# Side-chain chemistry at a minibinder interface on a Hathewaya tetraphosphatase

The surface covered by the binder was a largely helical face of the symmetrical bis(5'-nucleosyl)-tetraphosphatase from Hathewaya, where hydrophobic side chains lay between charged and polar ones. The binder was a miniprotein of 64 residues.

Target sequence, possibly a single domain of the enzyme: MWSEDKIDKYLRDNLKENRYIHTYGVVKAAEELSEIYGVNKEKARLASLLHDCAKYLSKEEIFDILHSEHIKLDEIIRHMPDIMHGVCAAIIAKNLMGVHDEEVLEAVRCHTTGKANMTNLDKIIYLADCIEENRKYSGVDELRDLSRDNLDEAVIKALEQTMLYVIKNGHLLHPETIKARNYLILNHRYLK

Starting binder sequence: MSEELAKNGILSLEEARALVKRALEDPKAAYFFKALARIYRRRGGNEEIIQAFLDAFEEVKKSH

A model of the two together, with the target as the first chain:
């Protein structure tokens, strides 16, 4: 596996300045949440460092990387390839950087959409991406507060904010985001 | 960042060749190297490394 210095060099080379700064904001938020919720801090740090490493890939690069792993393109991917930057980041982390921790790779992979039955690590990375210290949108402070108090409720709120944003802007809504929210609603609120 | 990484770039030629060797036997794996070559070229990366990735792609494609 690459050293953290080598991963950082890759990020400096491949990310715009604001995304590089965002990445370390996510690291800090994810480490704080991992302490609160008893998740491995080193895994949270690594997943955070990796999560956006494929952010600025071209459409052709995304499709070539997905094809290299036998991932079939559906109509959502074809029309919104950037949604796959989490999956592409996990592939780059595994095949180029030598990351083999499947818990870390899955947190990276699903950080864009969520998924049904996220682990606490998955939830922490998804949430850290939304609340890191450089985020400046209406309601972010309330979400930061909720994140420290109730992980599942915070993730539900973050998923809802994403869905509302996507719908308001007339964009495609990925089915995995709906599945992520419904899983939490069922299992955290109804079936608990 | 270490001074060695800043001076010599992210990936040595030896490391690139090792990556190519590990991706043997799956013709689709060559598409990963095609993508890497584009990524490295966009950054002004080492042309020997870029060519090693492109050669790997063409070799796998030709074999399958």
């Amino acid at each position: 596996m690459w050293s953290e210095d080598k991963i950082d060099k890759y990020l400096r080379d491949n990310l715009k300045e604001n995304r590089y700064i965002h990445t370390y904001g996510v690291v800090k938020a994810a480490e704080e949440l991992s302490e609160i919720y008893g998740v491995n801090k080193e895994k949270a740090r690594l997943a955070s460092l990796l999560h956006d490493c494929a952010k600025y890939l071209s459409k052709e690069e995304i499709f070539d990387i997905l094809h290299s792993e036998h991932i079939k393109l559906d109509e959502i991917i074809r029309h919104m390839p950037d949604i796959m930057h989490g999956v592409c980041a996990a592939i780059i982390a595994k095949n180029l950087m030598g990351v083999h921790d499947e818990e870390v790779l899955e947190a990276v992979r699903c950080h864009t959409t969520g998924k049904a039955n996220m682990t606490n690590l998955d939830k922490i990375i998804y949430l850290a991406d939304c609340i890191e210290e450089n985020r400046k949108y209406s309601g972010v402070d309330e979400l930061r507060d909720l994140s420290r108090d109730n992980l599942d409720e915070a993730v539900i709120k973050a998923l809802e904010q994403t869905m509302l944003y996507v719908i308001k802007n007339g964009h495609l809504l990925h089915p995995e985001t709906i599945k992520a929210r419904n899983y939490l609603i069922l299992n955290h609120r109804y079936l608990k | 960042m270490s001074e060695e990484l800043a001076k010599n770039g992210i990936l040595s030629l030896e490391e690139a060749r090792a990556l190519v060797k590990r991706a043997l036997e799956d013709p689709k794996a060559a598409y990963f190297f095609k993508a890497l070559a584009r990524i490295y070229r966009r950054r002004g990366g080492n042309e020997e490394i870029i060519q090693a990735f492109l050669d790997a792609f063409e070799e796998v494609k030709k074999s399958h």

All structures and binding effects described here were computed, and none was measured.

The binder's third helix initially lay across the target's Leu57, Ile65, Ile91, Ile92 and Leu96, with basic side chains reaching target Glu60, Glu61 and Asp64. One margin of the site lay at target His67 and His70, and another along the target's N-terminal segment. At each step, a script made substitutions in the running best, and the variant was compared with that design.

## The loops beside the target's N-terminal segment

Step 1 introduced Glu4Leu/Leu11Met/Gly44Phe/Glu58Asn. Leu11, in a binder loop, had only grazed target Trp2, Lys6 and Leu96, and the other three residues had no steady contact. The combination was predicted to improve binding and became the running best. Met11 packed on target Leu96 and Phe44 on target Tyr10, Asp13 and Asn14, while Leu4 and Asn58 stayed clear of the target. Binder Ile10 lost packing against the N-terminal segment, but the backbone of Gly9 and Ile10 gained hydrogen bonds to target Lys6 and Trp2, respectively. Added nonpolar contact may have helped, although no substitution could be credited alone.

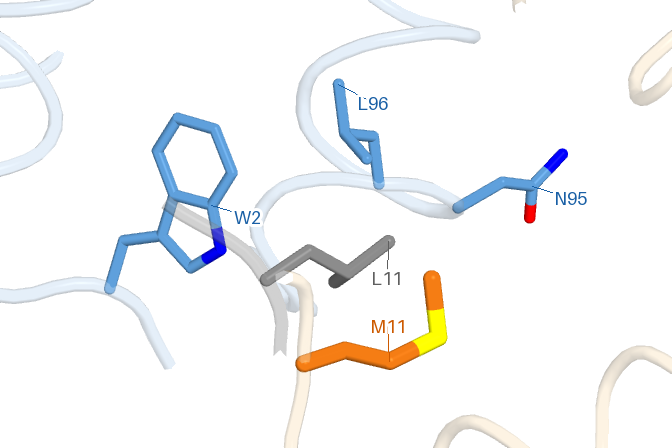
Leu11Met near target Trp2, Asn95 and Leu96, with the old binder laid onto the new pose, the old side chain in gray, the new one in orange and target residues in blue. The close-ups each come from a single predicted structure, whose polar contacts are dashed; a bond that most other predictions lack is treated as absent in the text.

## The second and third helices across the middle of the site

Step 2 made Lys34Gln/Arg38Val in the third helix, where Lys34 had brushed target Asp64 and Arg38 had rested on target Glu61. Binding was predicted to be severely impaired, and the pair was dropped. No reliable bound arrangement emerged. Removing two positive charges beside an acidic stretch plausibly weakened the attraction, and valine also favors helices less than arginine does.

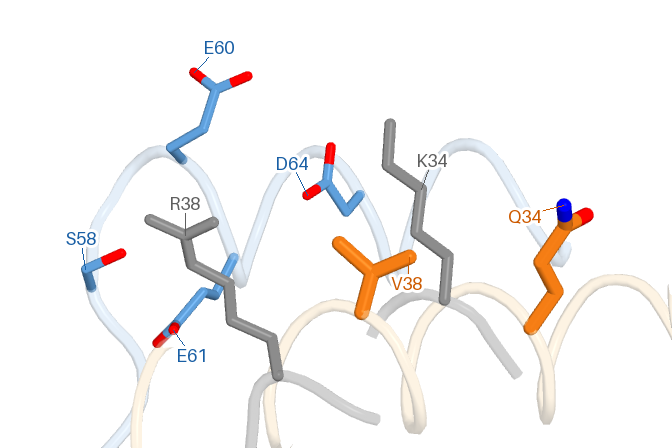
Arg38Val and Lys34Gln with target Ser58, Glu60, Glu61 and Asp64.

Step 3 combined Glu15Arg/Arg22Tyr/Lys34Ala/Phe44Tyr. In the second helix, Glu15 had lightly touched target Met1, Gly98 and His100, while Arg22 had formed a salt bridge with target Glu69 and a hydrogen bond to the Ser68 backbone. Lys34 and Phe44 had the contacts described above. The set was predicted to impair binding greatly and was discarded. The variant could not be placed with confidence. Tyrosine could not have preserved the salt bridge, but that was only one possible cause.

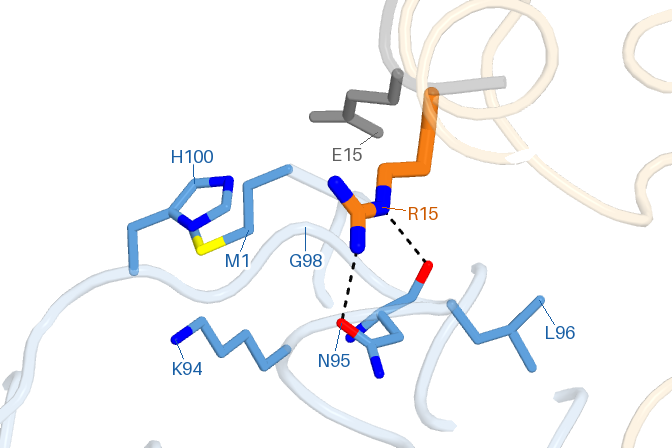
Glu15Arg with target Met1, Lys94, Asn95, Leu96, Gly98 and His100.

In step 4, Phe32Met/Leu36Ile altered the hydrophobic face of the third helix. Phe32 had packed against target Ile91, Ile92 and Asn95, and Leu36 against target Leu96. A large impairment of binding was predicted, so neither substitution was kept. The complex had no dependable geometry. Since both replacements were nonpolar, shape may have mattered: isoleucine branches closer to the backbone than leucine, and methionine is more flexible than phenylalanine.

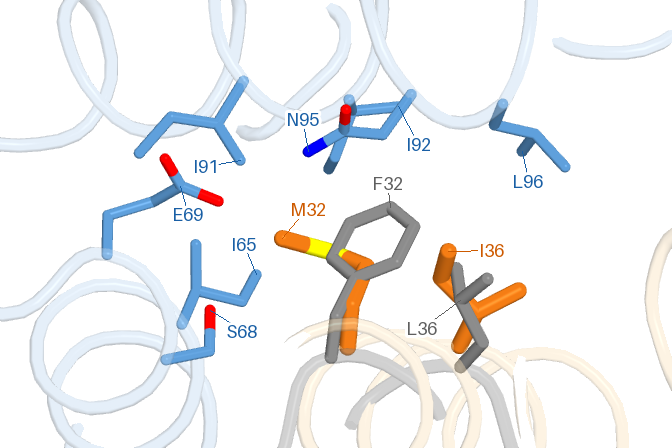
Phe32Met and Leu36Ile with target Ile65, Ser68, Glu69, Ile91, Ile92, Asn95 and Leu96.

## The first helix and its adjoining loop

Step 5, Leu4Glu/Met11Leu, restored two starting residues. Leu4 had made no lasting contact, and Met11 had lain against target Leu96. The reversal was predicted to impair binding and was not adopted. Leu11 packed on target Trp2 and Leu96, and binder Glu15 gained a salt bridge to target Lys6, but the loop's recently acquired backbone hydrogen bonds disappeared. Leu4, Met11 or both may therefore have helped seat the loop.

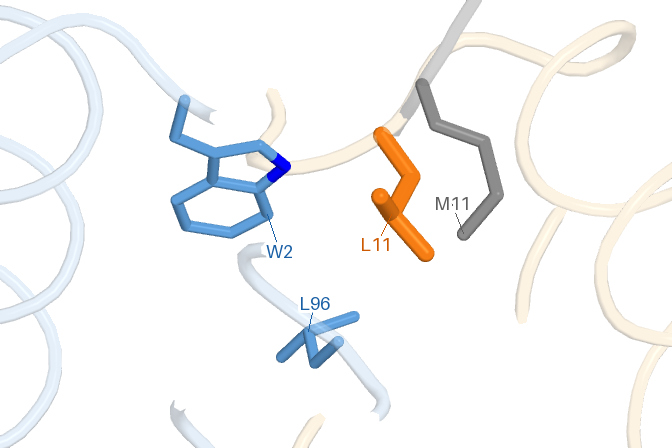
Met11Leu beside target Trp2 and Leu96, with the old binder laid onto the new pose.

## The acidic stretch and the histidine margin

Step 6 tested Arg38Lys/Arg42Tyr in the third helix. Both arginines had met target Glu61, Arg38 by packing and Arg42 through a salt bridge. The pair was predicted to impair binding sharply, leaving the running best unchanged. No trustworthy complex was obtained. Lysine preserved the charge at position 38 but tyrosine removed it at 42, suggesting again that this acidic patch favored basic partners.

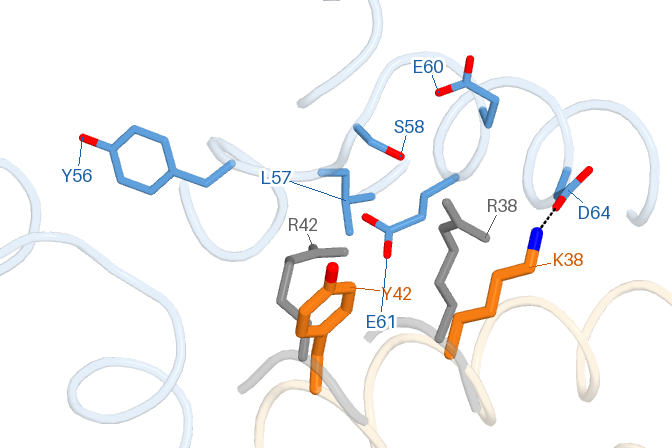
Arg38Lys and Arg42Tyr with target Tyr56, Leu57, Ser58, Glu60, Glu61 and Asp64.

Step 7 brought together Glu15Asp/Asp26Ala/Tyr31Trp/Ala35Lys. Glu15 had been peripheral, whereas the loop residue Asp26 had packed on and hydrogen-bonded to target His70. In the third helix, Tyr31 had covered target Asp64, His67 and Ser68, and Ala35 had touched target Ile65. Predicted binding was heavily impaired, and the set was rejected. The binder's position became uncertain. A long, charged lysine probably fitted poorly against Ile65, though the larger ring or the removal of aspartate could also have contributed.

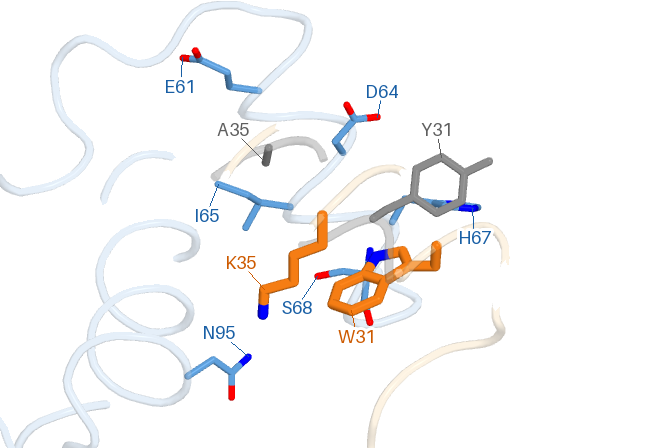
Tyr31Trp and Ala35Lys with target Glu61, Asp64, Ile65, His67, Ser68 and Asn95, the variant being laid onto the earlier design's pose.

Step 8 made Asp26Ser/Ala29Asn, replacing the partner of target His70 and a third-helix alanine that had just reached target Ser68. These substitutions were predicted to impair binding substantially and were set aside. Neither new residue held a steady contact. Binder Lys28 gained a hydrogen bond to His70, but binder Arg22 lost its links to target Ser68 and Glu69, and Leu19 left target Asn95. The pattern suggested that Asp26, Ala29 or both helped position this margin.

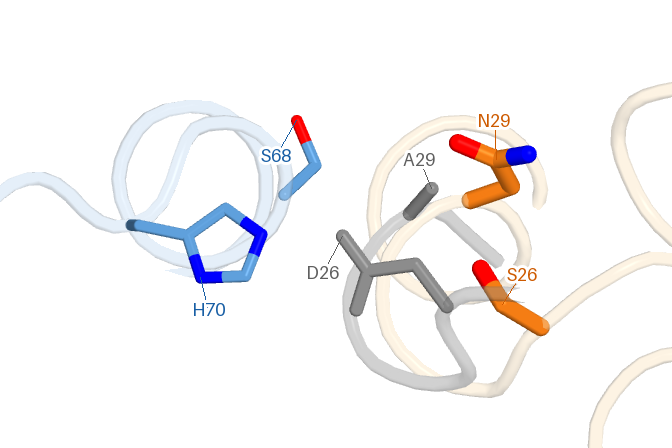
Asp26Ser and Ala29Asn beside target Ser68 and His70.

Step 9 introduced Lys28Ser/Phe32Leu in the third helix. Lys28 had lain against target His67 and His70, and Phe32 against target Ile91, Ile92 and Asn95. The pair was predicted to improve binding and was carried forward. Ser28 packed only on His67 and Leu32 only on Asn95, while binder Tyr31 lost contact with target Ser68. The reduced contact did not explain the gain, although smaller side chains may have let the helix settle more comfortably.

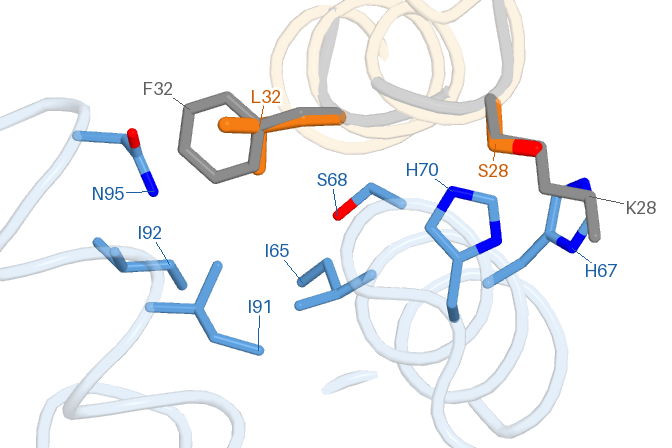
Phe32Leu and Lys28Ser with target Ile65, His67, Ser68, His70, Ile91, Ile92 and Asn95.

## The second and fourth helices

Step 10 made Arg22Lys/Ile50Ala. Arg22 had by then been hydrogen-bonded to target Asn95, and Ile50, in the fourth helix, had no steady target contact. An improvement in binding was predicted, and this variant became the running best. Lys22 formed a salt bridge with target Glu69, while Ala50 remained off the interface. Binder Ser28 gained a hydrogen bond to target His67 and Tyr40 packed on target Leu96, although Arg38 lost a salt bridge to target Asp64. The charge pairing at Glu69 may have helped, as may a change in the binder's internal packing.

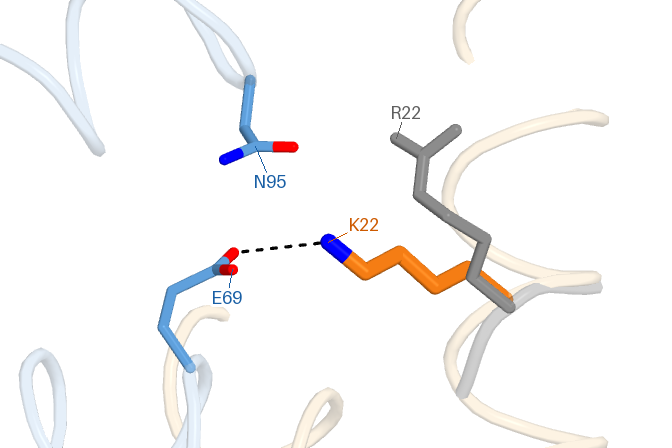
Arg22Lys beside target Glu69 and Asn95.

## The Gly9 loop and the length of the third helix

Step 11 combined Ile10Trp/Tyr31Arg/Leu32Tyr/Ile39Trp. Ile10 had packed on target Leu96 and bonded through its backbone to target Trp2 and Lys6. Tyr31 had contacted target Asp64 and His67, Leu32 target Asn95, and Ile39 target Leu57. The combination was predicted to impair binding severely and was abandoned. No convincing bound structure resulted. Three aliphatic residues had become bulky aromatics, making crowding a reasonable, though unproven, explanation.

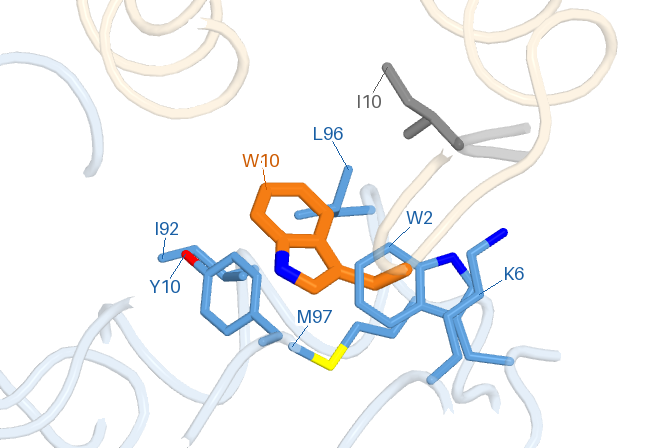
Ile10Trp with target Trp2, Lys6, Tyr10, Ile92, Leu96 and Met97, the variant being laid onto the earlier design's pose.

Step 12 applied Gly9Trp/Met11Trp/Ser28Tyr/Ile39His. The Gly9 backbone had bonded to target Lys6, and Met11 had skimmed target Lys6, Asn95 and Leu96. Ser28 had engaged target His67, and Ile39 target Leu57. Binding was predicted to be greatly impaired, and the running best stood. Trp9 scarcely reached target Lys9, but Trp11 packed on target Trp2 and Leu96, and Tyr28 on target His67, Ser68 and His70. His39 still met Leu57 and added hydrogen bonds to target Asn14 and Glu61. These contacts evidently did not compensate, perhaps because Ile10 lost its backbone hydrogen bonds in a loop now lacking its flexible glycine.

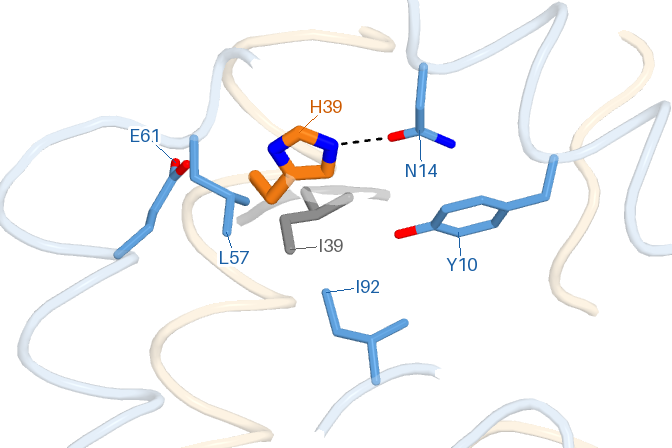
Ile39His with target Tyr10, Asn14, Leu57, Glu61 and Ile92.

In step 13, Tyr31Pro/Leu32Phe replaced the residues lying on target Asp64 and His67 and on target Asn95, respectively. The prediction was a major impairment of binding, and the pair was not retained. The binder found no well-defined placement. Earlier designs had accommodated Phe32, so suspicion fell mainly on proline, which lacks the amide hydrogen needed within a helix and also removed the tyrosine's packing surface.

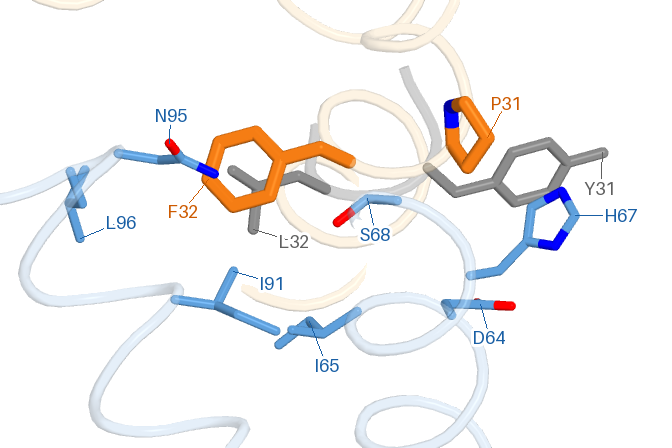
Leu32Phe and Tyr31Pro with target Asp64, Ile65, His67, Ser68, Ile91, Asn95 and Leu96.

## The flanking salt bridges and the central helix

Step 14 exchanged basic residues through Lys22Arg/Arg43Lys. Lys22 had paired with target Glu69, and the loop residue Arg43 had packed on and paired with target Asp13. Binding was predicted to be essentially unchanged, and the running best was kept. Arg22 maintained the salt bridge and bonded to the target's Ser68 backbone, while Lys43 moved to target Asn14, packing on it and bonding to its backbone. Either basic residue thus seemed acceptable at these positions, unless opposing effects had cancelled. This also cautioned against crediting Lys22 alone for step 10.

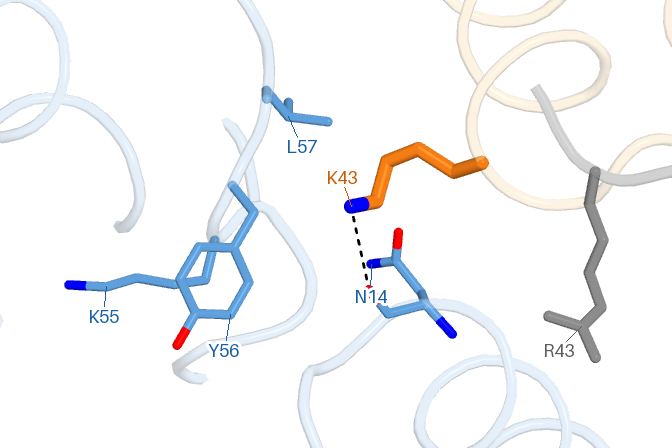
Arg43Lys with target Asn14, Lys55, Tyr56 and Leu57, the old binder being laid onto the new pose.

Step 15 introduced Ser28Tyr/Leu32Val/Arg38Val/Arg43Thr, whose original residues had contacted target His67, Asn95, Glu61 and Asp13, in that order. The set was predicted to impair binding drastically and was discarded. The modelled complex was too uncertain to interpret. Lost positive charge and two β-branched valines in the helix were plausible causes. Ser28Tyr and Arg38Val had each appeared in an earlier unfavorable variant, but never alone.

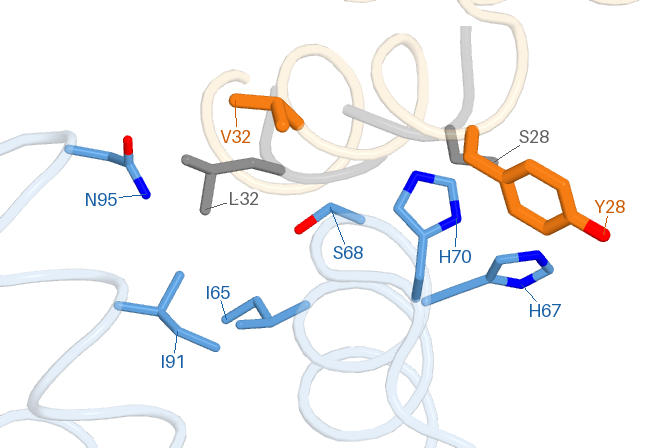
Ser28Tyr and Leu32Val with target Ile65, His67, Ser68, His70, Ile91 and Asn95.

Step 16 made Leu32Asn/Tyr40Trp in the third helix, where Leu32 had rested on target Asn95 and Tyr40 on target Tyr10 and Leu96. A steep impairment of binding was predicted, and neither substitution was taken up. No credible docking arrangement remained. Asparagine may have been too polar for the mostly hydrophobic surroundings, or tryptophan too large for the space left by tyrosine.

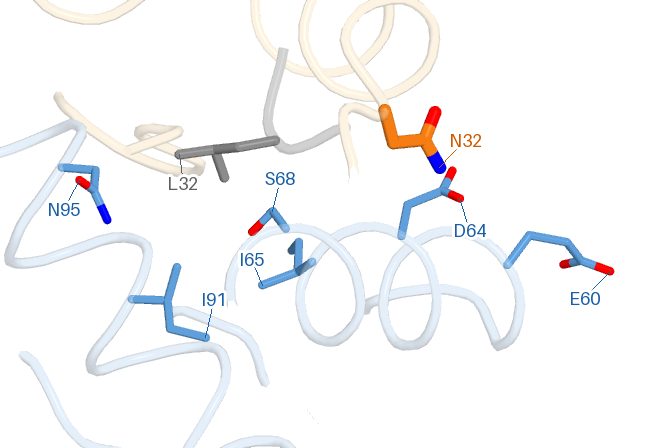
Leu32Asn with target Glu60, Asp64, Ile65, Ser68, Ile91 and Asn95, the variant being laid onto the earlier design's pose.

## The interface as a whole

The best design overall came from step 10 and carried Glu4Leu/Leu11Met/Arg22Lys/Lys28Ser/Phe32Leu/Gly44Phe/Ile50Ala/Glu58Asn. It was predicted to bind far better than the starting design, with a confidently modelled interface.

Final binder sequence: MSELLAKNGIMSLEEARALVKKALEDPSAAYLFKALARIYRRRFGNEEIAQAFLDAFNEVKKSH

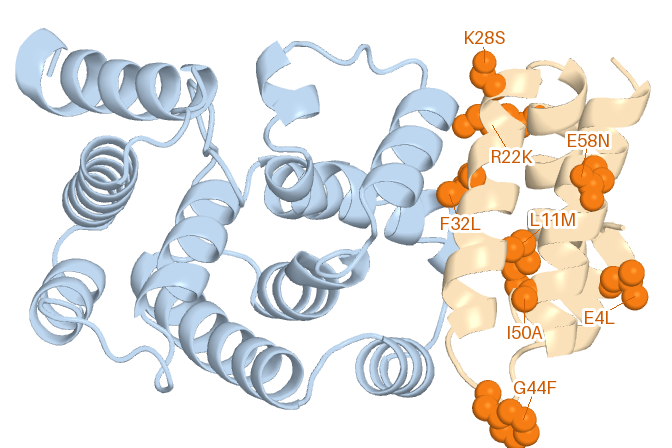
The whole final complex, with the target in pale blue, the binder in pale orange and side chains that differ from the start as orange spheres.

Because substitutions always came in groups, the preferences at individual positions remained inferences. The predictions favored an intact third helix with compact nonpolar side chains: Leu32 against target Asn95, Ala35 against Ile65, Leu36 against Leu96 and Ile39 against Leu57. Tyrosines flanked these, Tyr31 on target Asp64 and His67 and Tyr40 on target Tyr10 and Leu96, while the second helix added Leu19 on target Asn95.

Around this center, the predictions favored arginines at 38 and 42 facing target Glu61, and a basic residue at both 22 and 43, near target Glu69 and Asp13 respectively. Short polar residues suited the histidine margin, with Asp26 at target His70 and Ser28 at His67. At the N-terminal margin, the favored loop held Gly9, Ile10 and Met11, with backbone hydrogen bonds to target Trp2 and Lys6.

The predictions argued against combinations that removed positive charge opposite the acidic residues, crowded the loop or helix with larger aromatics, or placed proline, new β-branched residues or polar groups along the helix's packing face. Additional contact alone was no guide to better predicted binding.